# Mutations in a minibinder against ferroxidase

The target was ferroxidase from Pterygota: MAIVSLQVYLKTFTKPTKKEMEVVHVHHEPGPLTPLTYEQVCNDTLDSLSEYFEELVEKASHLKSADVSYSDGVLTVQFGVPYGTYVINRQVPNLQIWLSSPISGPKRYDFHNGCWMYRHDGVSLHELLNQEIPNIVNQDVDFFRCAYSGKSK

The starting minibinder was: MSKKEKKRKIKIYKAIIKQHEDFYEGNKKKLAKTSDADLSEELRELKELLERMIGQAKRKLAKVKAQ

A model of the two together, with the target as the first chain:
Amino acid sequence: MAIVSLQVYLKTFTKPTKKEMEVVHVHHEPGPLTPLTYEQVCNDTLDSLSEYFEELVEKASHLKSADVSYSDGVLTVQFGVPYGTYVINRQVPNLQIWLSSPISGPKRYDFHNGCWMYRHDGVSLHELLNQEIPNIVNQDVDFFRCAYSGKSK
Amino acid sequence: MSKKEKKRKIKIYKAIIKQHEDFYEGNKKKLAKTSDADLSEELRELKELLERMIGQAKRKLAKVKAQ
């Protein structure tokens, strides 16, 4: 299995505490991606998220105005009032994915060892969605089935 | 684009703009209260990103309204 779990992310990444401080001063590239591979990995990530969100909103009959839109590297998931809108998009200059969550706010994610990690709390993009989305769609969810979640079978 | 679809897109972009403007104001408040250098730098970068995303959404909204 080529995909590394969220819990292994910090162990396989070389001691980020001191390096993270140095990265702040030195324009460190996030994770082991190159600009060439970033496009593929990021697009696959957003494609799989888009497909899964479509499934979830289709089954969420209580969300009358729900809409999923994915184009030009921007995935927008509208759940409607009172839940709000998720925006997930590419941040090409930094080789990152940006999340705008109506619940937890904006976060930028770096790719390391097979998944997208938020460095300040060690919670991946897919794990955050597993935490936040079930109560919106009134379904069990598993974003770890999506591409580059770090936990795909 | 149908009249119904146009109204729906306008609602969507207005909601996105409002949400990101609220994040922008929250980010400013958090930045004013934070003394941690790493967090301050992150919050400044997020502020700039939010400015760009708000601008992009406003341009898309204007485009839809003009159709």

All structures and outcomes were computed, and none was measured experimentally.

## E45D

The E45D mutant was predicted to bind about as well as the starting design, which remained the parent, the best design so far. On binder helix 2, E45 had packed against target R108 and formed a salt bridge with it. The shorter aspartate kept only the bridge, suggesting that charge mattered more than packing here.

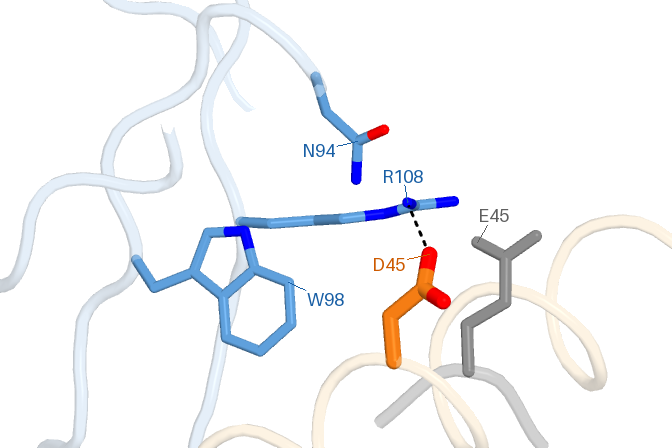
E45D near target N94, W98 and R108, with the old side chain gray, the new one orange and target residues blue. Throughout, dashed lines are the polar contacts of just the one model drawn; a bond that most other predictions lack is treated as absent in the text.

## H20I and D38G

Together, H20I and D38G gave a worse predicted binder than the parent. Binder H20, on helix 1, had rested against target W98, while D38, on helix 2, had no steady partner. The mutant could not be placed reliably. Losing a ring beside the tryptophan may have hurt, but neither mutation was tested alone.

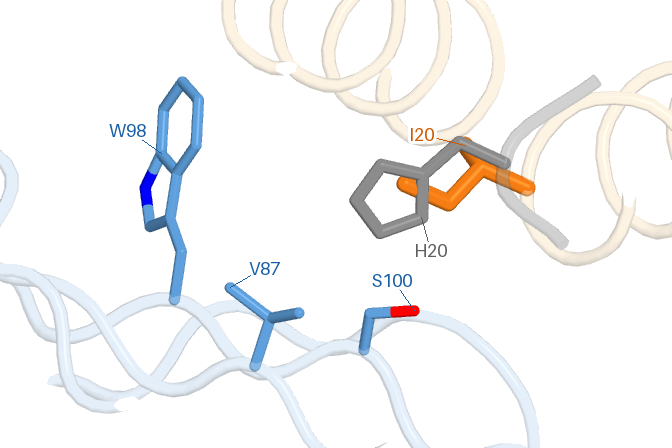
H20I with target V87, W98 and S100.

## M53D

The target was predicted to associate less readily with the M53D mutant than with the parent. Binder M53, on helix 2, had packed against target W98, and with aspartate no dependable pose emerged. A short, charged side chain probably suited that aromatic surface poorly, since stripping water from a carboxylate is costly.

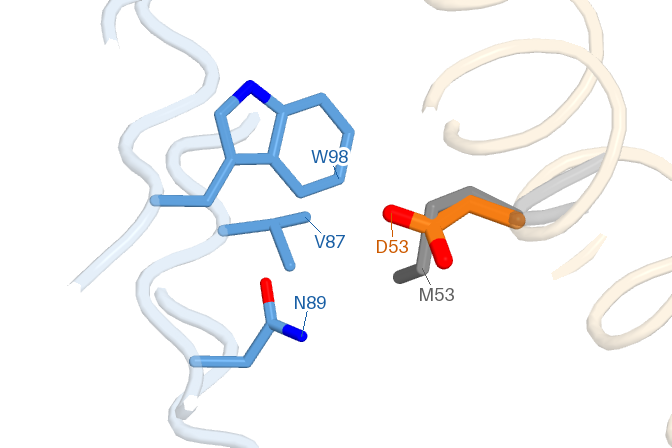
M53D laid onto the parent's pose, with target V87, N89 and W98.

## I12F

With I12F, predicted binding went up, and this mutant became the parent. On binder helix 1, I12 had only grazed target D67 and Q78. Phenylalanine packed against target T76 and Q78, probably because its broad ring reached further across the strand. Binder I16 also met target T85 and binder L39 met target H120, although binder R8 lost its salt bridge to target D67.

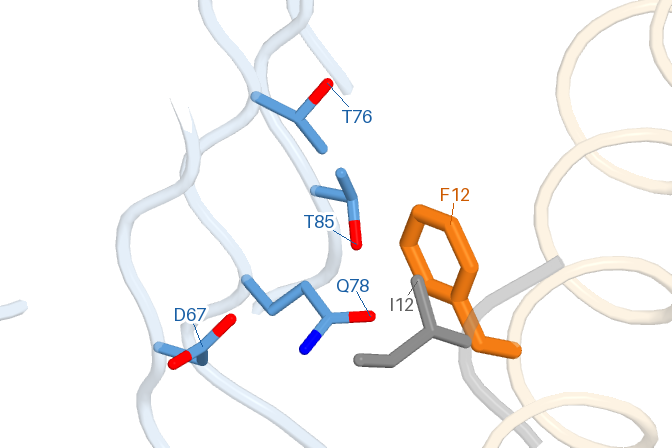
I12F with target D67, T76, Q78 and T85.

## Q19I and L49F

For Q19I with L49F, the result was a large loss in predicted binding relative to the parent. Binder Q19, on helix 1, had hydrogen-bonded to the target's T85 backbone and touched its P102. Binder L49, on helix 2, had lain against target Q91, W98 and R108. No convincing pose remained. Isoleucine's side chain cannot make that hydrogen bond and phenylalanine needs more room, so either mutation could have contributed.

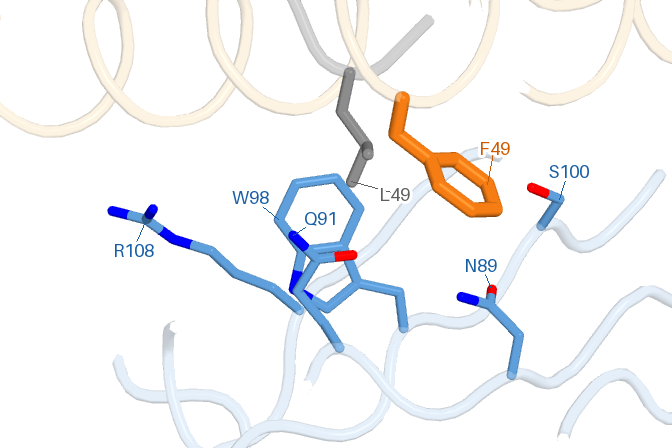
L49F with target N89, Q91, W98, S100 and R108.

## D38Q

D38Q produced a worse predicted binder than the parent. Binder D38 had merely brushed target R119 and H120, and the mutant's placement was uncertain. Such faint contacts did not explain the loss, though a negative charge near the arginine may have helped from a distance.

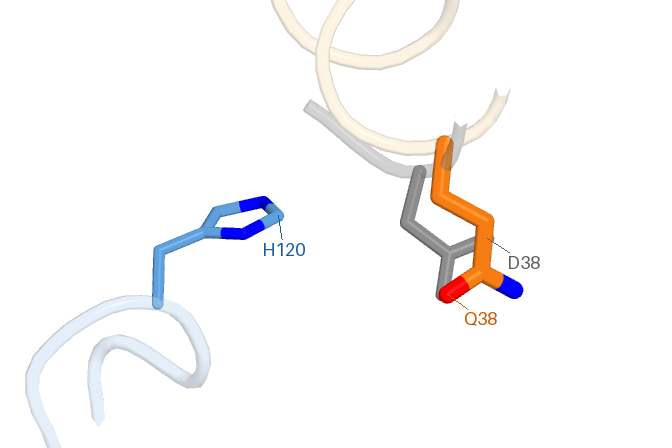
D38Q laid onto the parent's pose, with target H120.

## L46K

The L46K mutant was predicted to associate far more readily than the parent, and replaced it. On binder helix 2, L46 had packed against target W98, P106 and R108. Lysine stayed against target P106 and hydrogen-bonded to the backbone of target S104. It plausibly suited this junction of strand and loop by offering a hydrocarbon stem with a polar tip.

The pose also shifted. Binder F23 traded target S101 and P106 for I103 and S104, binder E41 gained a salt bridge to target R119, and binder L39 left target H120.

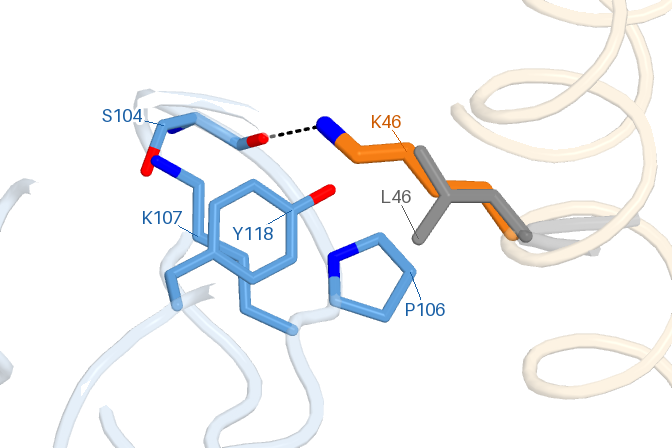
L46K with target S104, P106, K107 and Y118, the old binder laid onto the new pose.

## E42F

With E42F, predicted binding fell far below the parent's. On binder helix 2, E42 had hydrogen-bonded to target Y118 and packed against both that residue and target H120. The mutant had no trustworthy pose. Although these neighbours were aromatic, they apparently favored a polar partner over another ring.

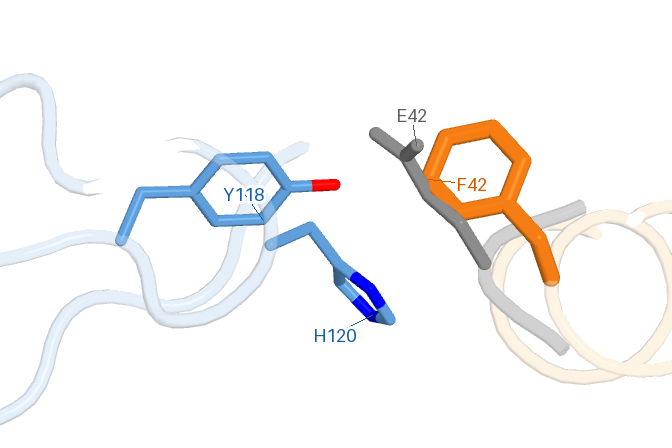
E42F with target Y118 and H120.

## F23E, E42H and L49V

Combining F23E, E42H and L49V brought a large predicted loss relative to the parent. Binder F23, on helix 1, had covered the target loop from P102 to G105. Binder E42 had engaged target Y118 and H120, and binder L49 had contacted target W98 and P106 through R108. The mutant could not be positioned with confidence. Adding a charge at the loop, removing one elsewhere and shortening the leucine were all possible causes.

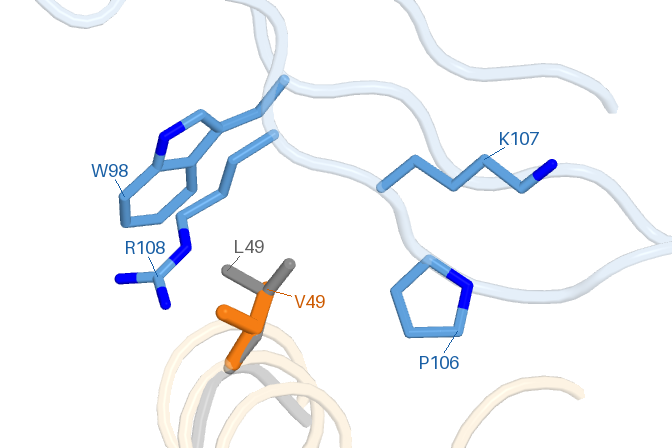
L49V laid onto the parent's pose, with target W98, P106, K107 and R108.

## F23W, R52M and M53V

F23W, R52M and M53V made a far worse predicted binder than the parent. Binder W23 still lay along the target loop, exchanging target I103 and S104 for S101 and P106. On helix 2, binder M52 touched target W98 as arginine had, but V53 lost methionine's contacts with target W98, S100 and P106.

Binder Q19 also lost its hydrogen bonds to target T85 and S100, while binder E48 gained a salt bridge to target R108. Valine may have been too short, or tryptophan may have disturbed the nearby glutamine.

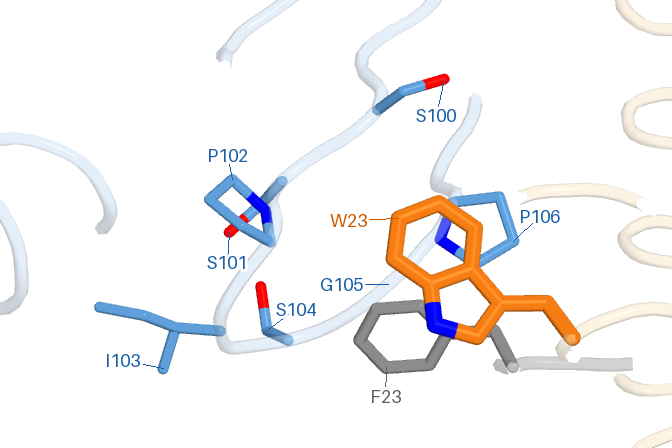
F23W with target residues S100 through P106.

## E45K

The E45K mutant was expected to associate far less readily than the parent. Binder E45 had formed salt bridges with target R108 and R119 and a hydrogen bond with target H120. With lysine, no reliable complex was found. Reversing the charge beside these arginines probably turned attraction into repulsion, consistent with the earlier tolerance of aspartate.

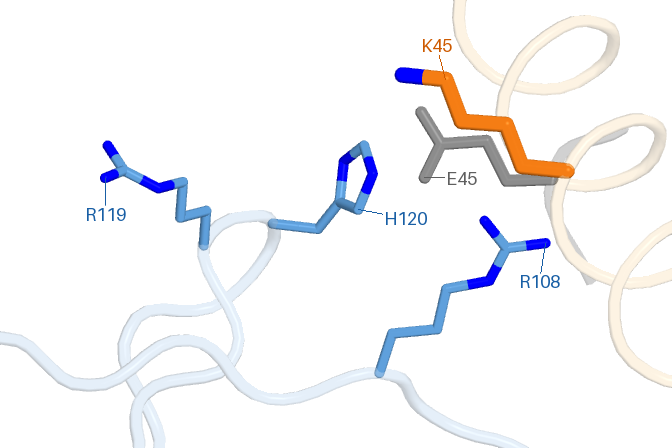
E45K with target R108, R119 and H120.

## L49W

With L49W, predicted binding dropped steeply from the parent's. Tryptophan retained leucine's contacts with target W98 and R108 but lost P106 and K107. The pose shifted, separating binder F23 from target I103 and breaking the hydrogen bond from binder K46 to target S104. The indole was probably too bulky to fit without displacing the binder.

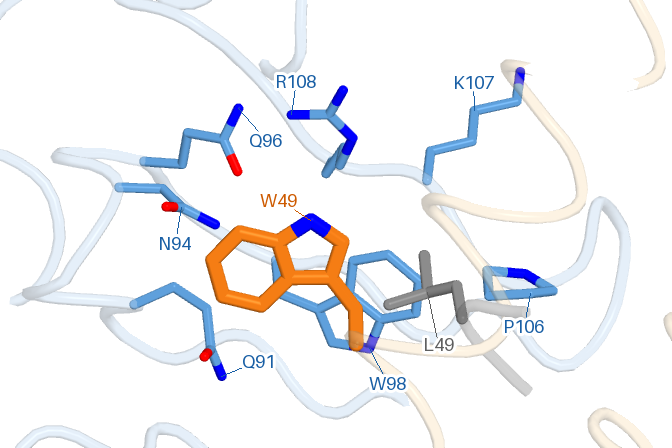
L49W with target residues including W98, P106, K107 and R108.

## I16L and F23Q

For I16L with F23Q, the result was a gain in predicted binding, and both were carried forward. On binder helix 1, I16 had packed against target T85, whereas leucine reached target V87. Binder Q23 replaced phenylalanine's loop packing with hydrogen bonds to the backbone of target S101 and P102.

Binder F12 also picked up target T85, while binder Q19 lost its hydrogen bond to target S100. A neutral amide plausibly suited the exposed loop backbone, but the gain belonged to the pair.

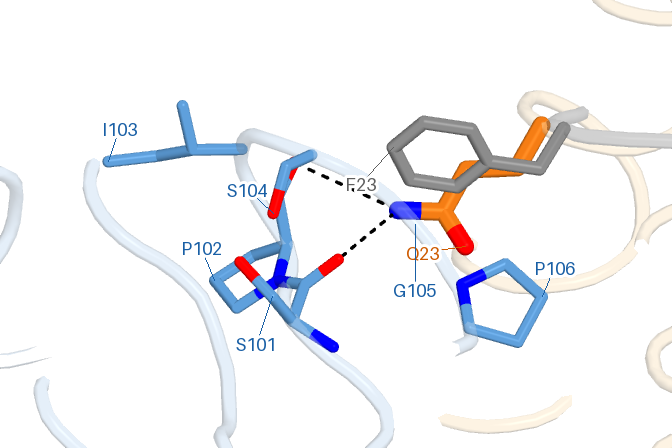
F23Q with target residues S101 through P106.

## R52F

R52F was a neutral change in predicted binding, so the parent stayed. Binder R52 had packed against target W98 while sitting near the like charge of target R108. Phenylalanine removed that charge and touched target Q91 and W98. Meanwhile, binder M53 gained target V87 but lost P106, and binder K46 switched its backbone hydrogen bond from target S104 to P106. These exchanges may have cancelled out.

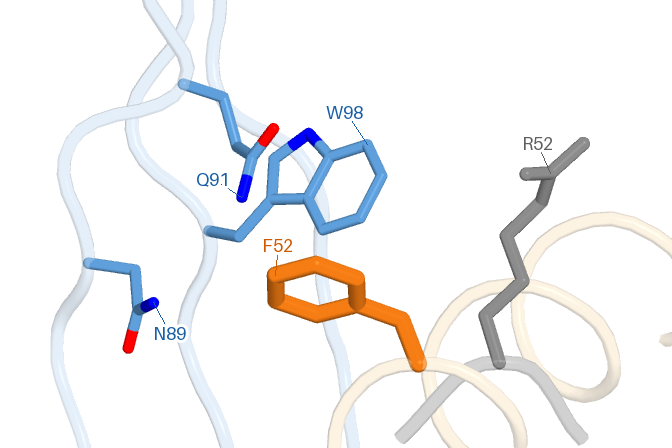
R52F with target N89, Q91 and W98.

## E45Y and L49F

The mutant carrying E45Y and L49F was predicted to associate less readily than the parent. Binder Y45 packed against target W98 and R108 but gave up glutamate's polar bonds to target R119 and H120. Binder F49 kept target W98 and P106, trading K107 and R108 for L99 and S100.

Salt bridges rearranged elsewhere, and binder F12 and L16 left target T76 and V87, respectively. The new aromatic packing apparently did not repay these losses.

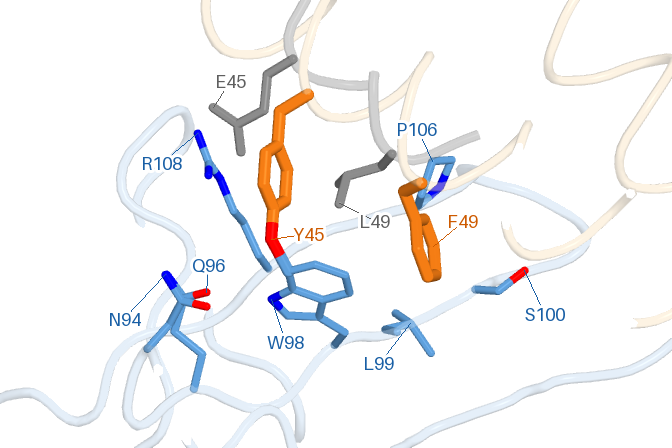
L49F and E45Y with target residues including W98, L99, S100, P106 and R108.

## F12I, E45D and K46L

With F12I, E45D and K46L, predicted binding sank far below the parent's, and no credible pose was found. Binder F12 had covered target T76, Q78 and T85, binder E45 had engaged target R108, R119 and H120, and binder K46 had bonded to the target's S104 backbone. Undoing the earlier gains at 12 and 46 probably hurt, though aspartate's shorter reach might also have mattered in this parent.

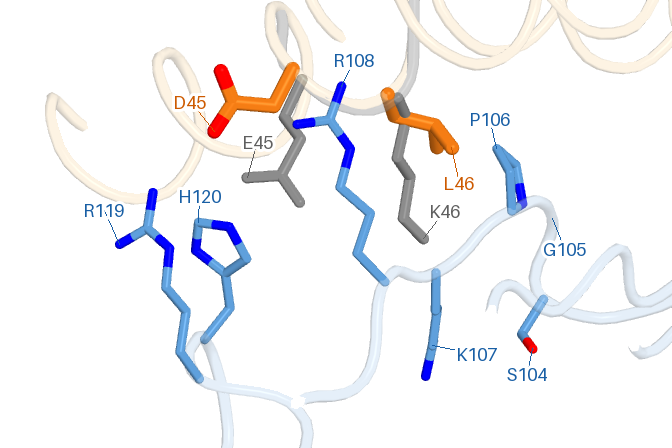
K46L and E45D laid onto the parent's pose, with target S104 through R108, R119 and H120.

## R52F, M53F and Q56S

R52F, M53F and Q56S together yielded a predicted gain, and this mutant became the parent. Binder F52 kept arginine's contact with target W98. Binder M53 had touched target S100 and P106, and phenylalanine added V87, W98 and L99. Binder position 56, further along helix 2, had no steady contact before or after. The hydrogen bond from binder K46 moved to the backbone of target P106.

Because R52F alone had been neutral, broader packing by binder F53 was a plausible explanation, although M53F was never isolated.

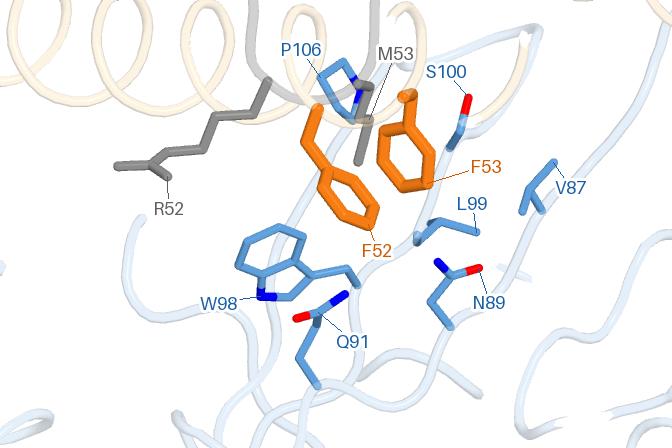
M53F and R52F with target residues including V87, W98, L99, S100 and P106.

## K60A

K60A was predicted to be a neutral change and was not kept. Binder K60, on helix 2, had only skimmed target V74, and alanine made no lasting contact, suggesting a peripheral position. Target R108 exchanged its salt bridge with binder E45 for one with binder E48.

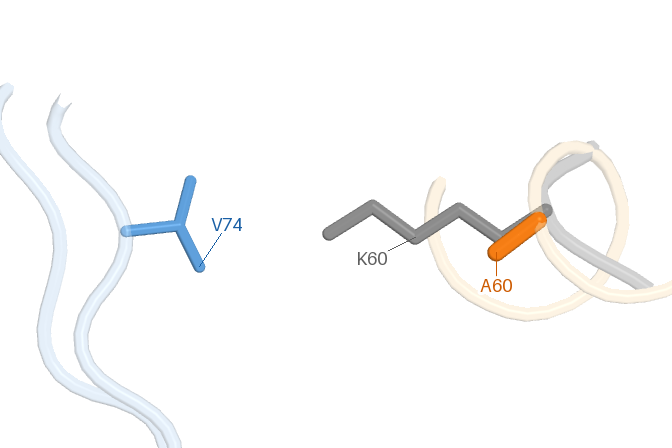
K60A with target V74.

## What this target wants from a binder

The best design carried I12F, I16L, F23Q, L46K, R52F, M53F and Q56S. Its interface was confidently modelled, and it was predicted to bind far better than the start.

Its sequence was: MSKKEKKRKIKFYKALIKQHEDQYEGNKKKLAKTSDADLSEELREKKELLEFFIGSAKRKLAKVKAQ

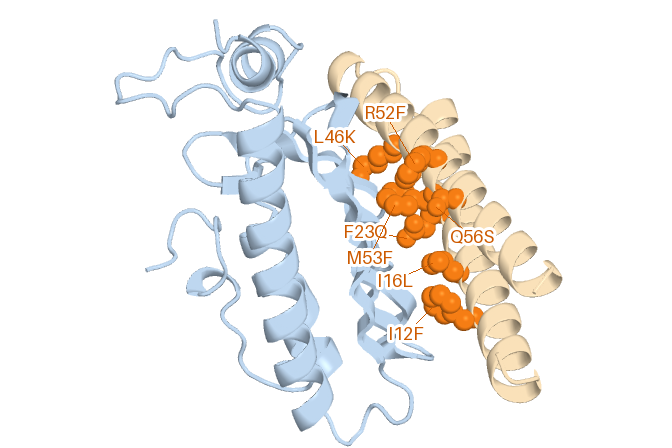
The final complex, with the target pale blue, the binder pale orange and side chains that differ from the start as orange spheres.

On binder helix 1, the predictions favored an aromatic ring at 12 against target T76, Q78 and T85. The best design paired it with leucine at 16 over target T85 and V87, and with hydrogen-bonding side chains at 19, 20 and 23 facing target T85 and S100 through P102.

On binder helix 2, they favored a hydrophobic cluster around target W98, with leucine at 49 and, as a combination, phenylalanines at 52 and 53. They also favored lysine at 46 to reach the target backbone, and glutamates at 41, 42 and 45 facing target R108 and Y118 through H120.

The predictions argued against a positive charge at binder position 45, phenylalanine at 42, tryptophan at 49, aspartate at 53 and, for less clear reasons, replacing the aspartate at 38.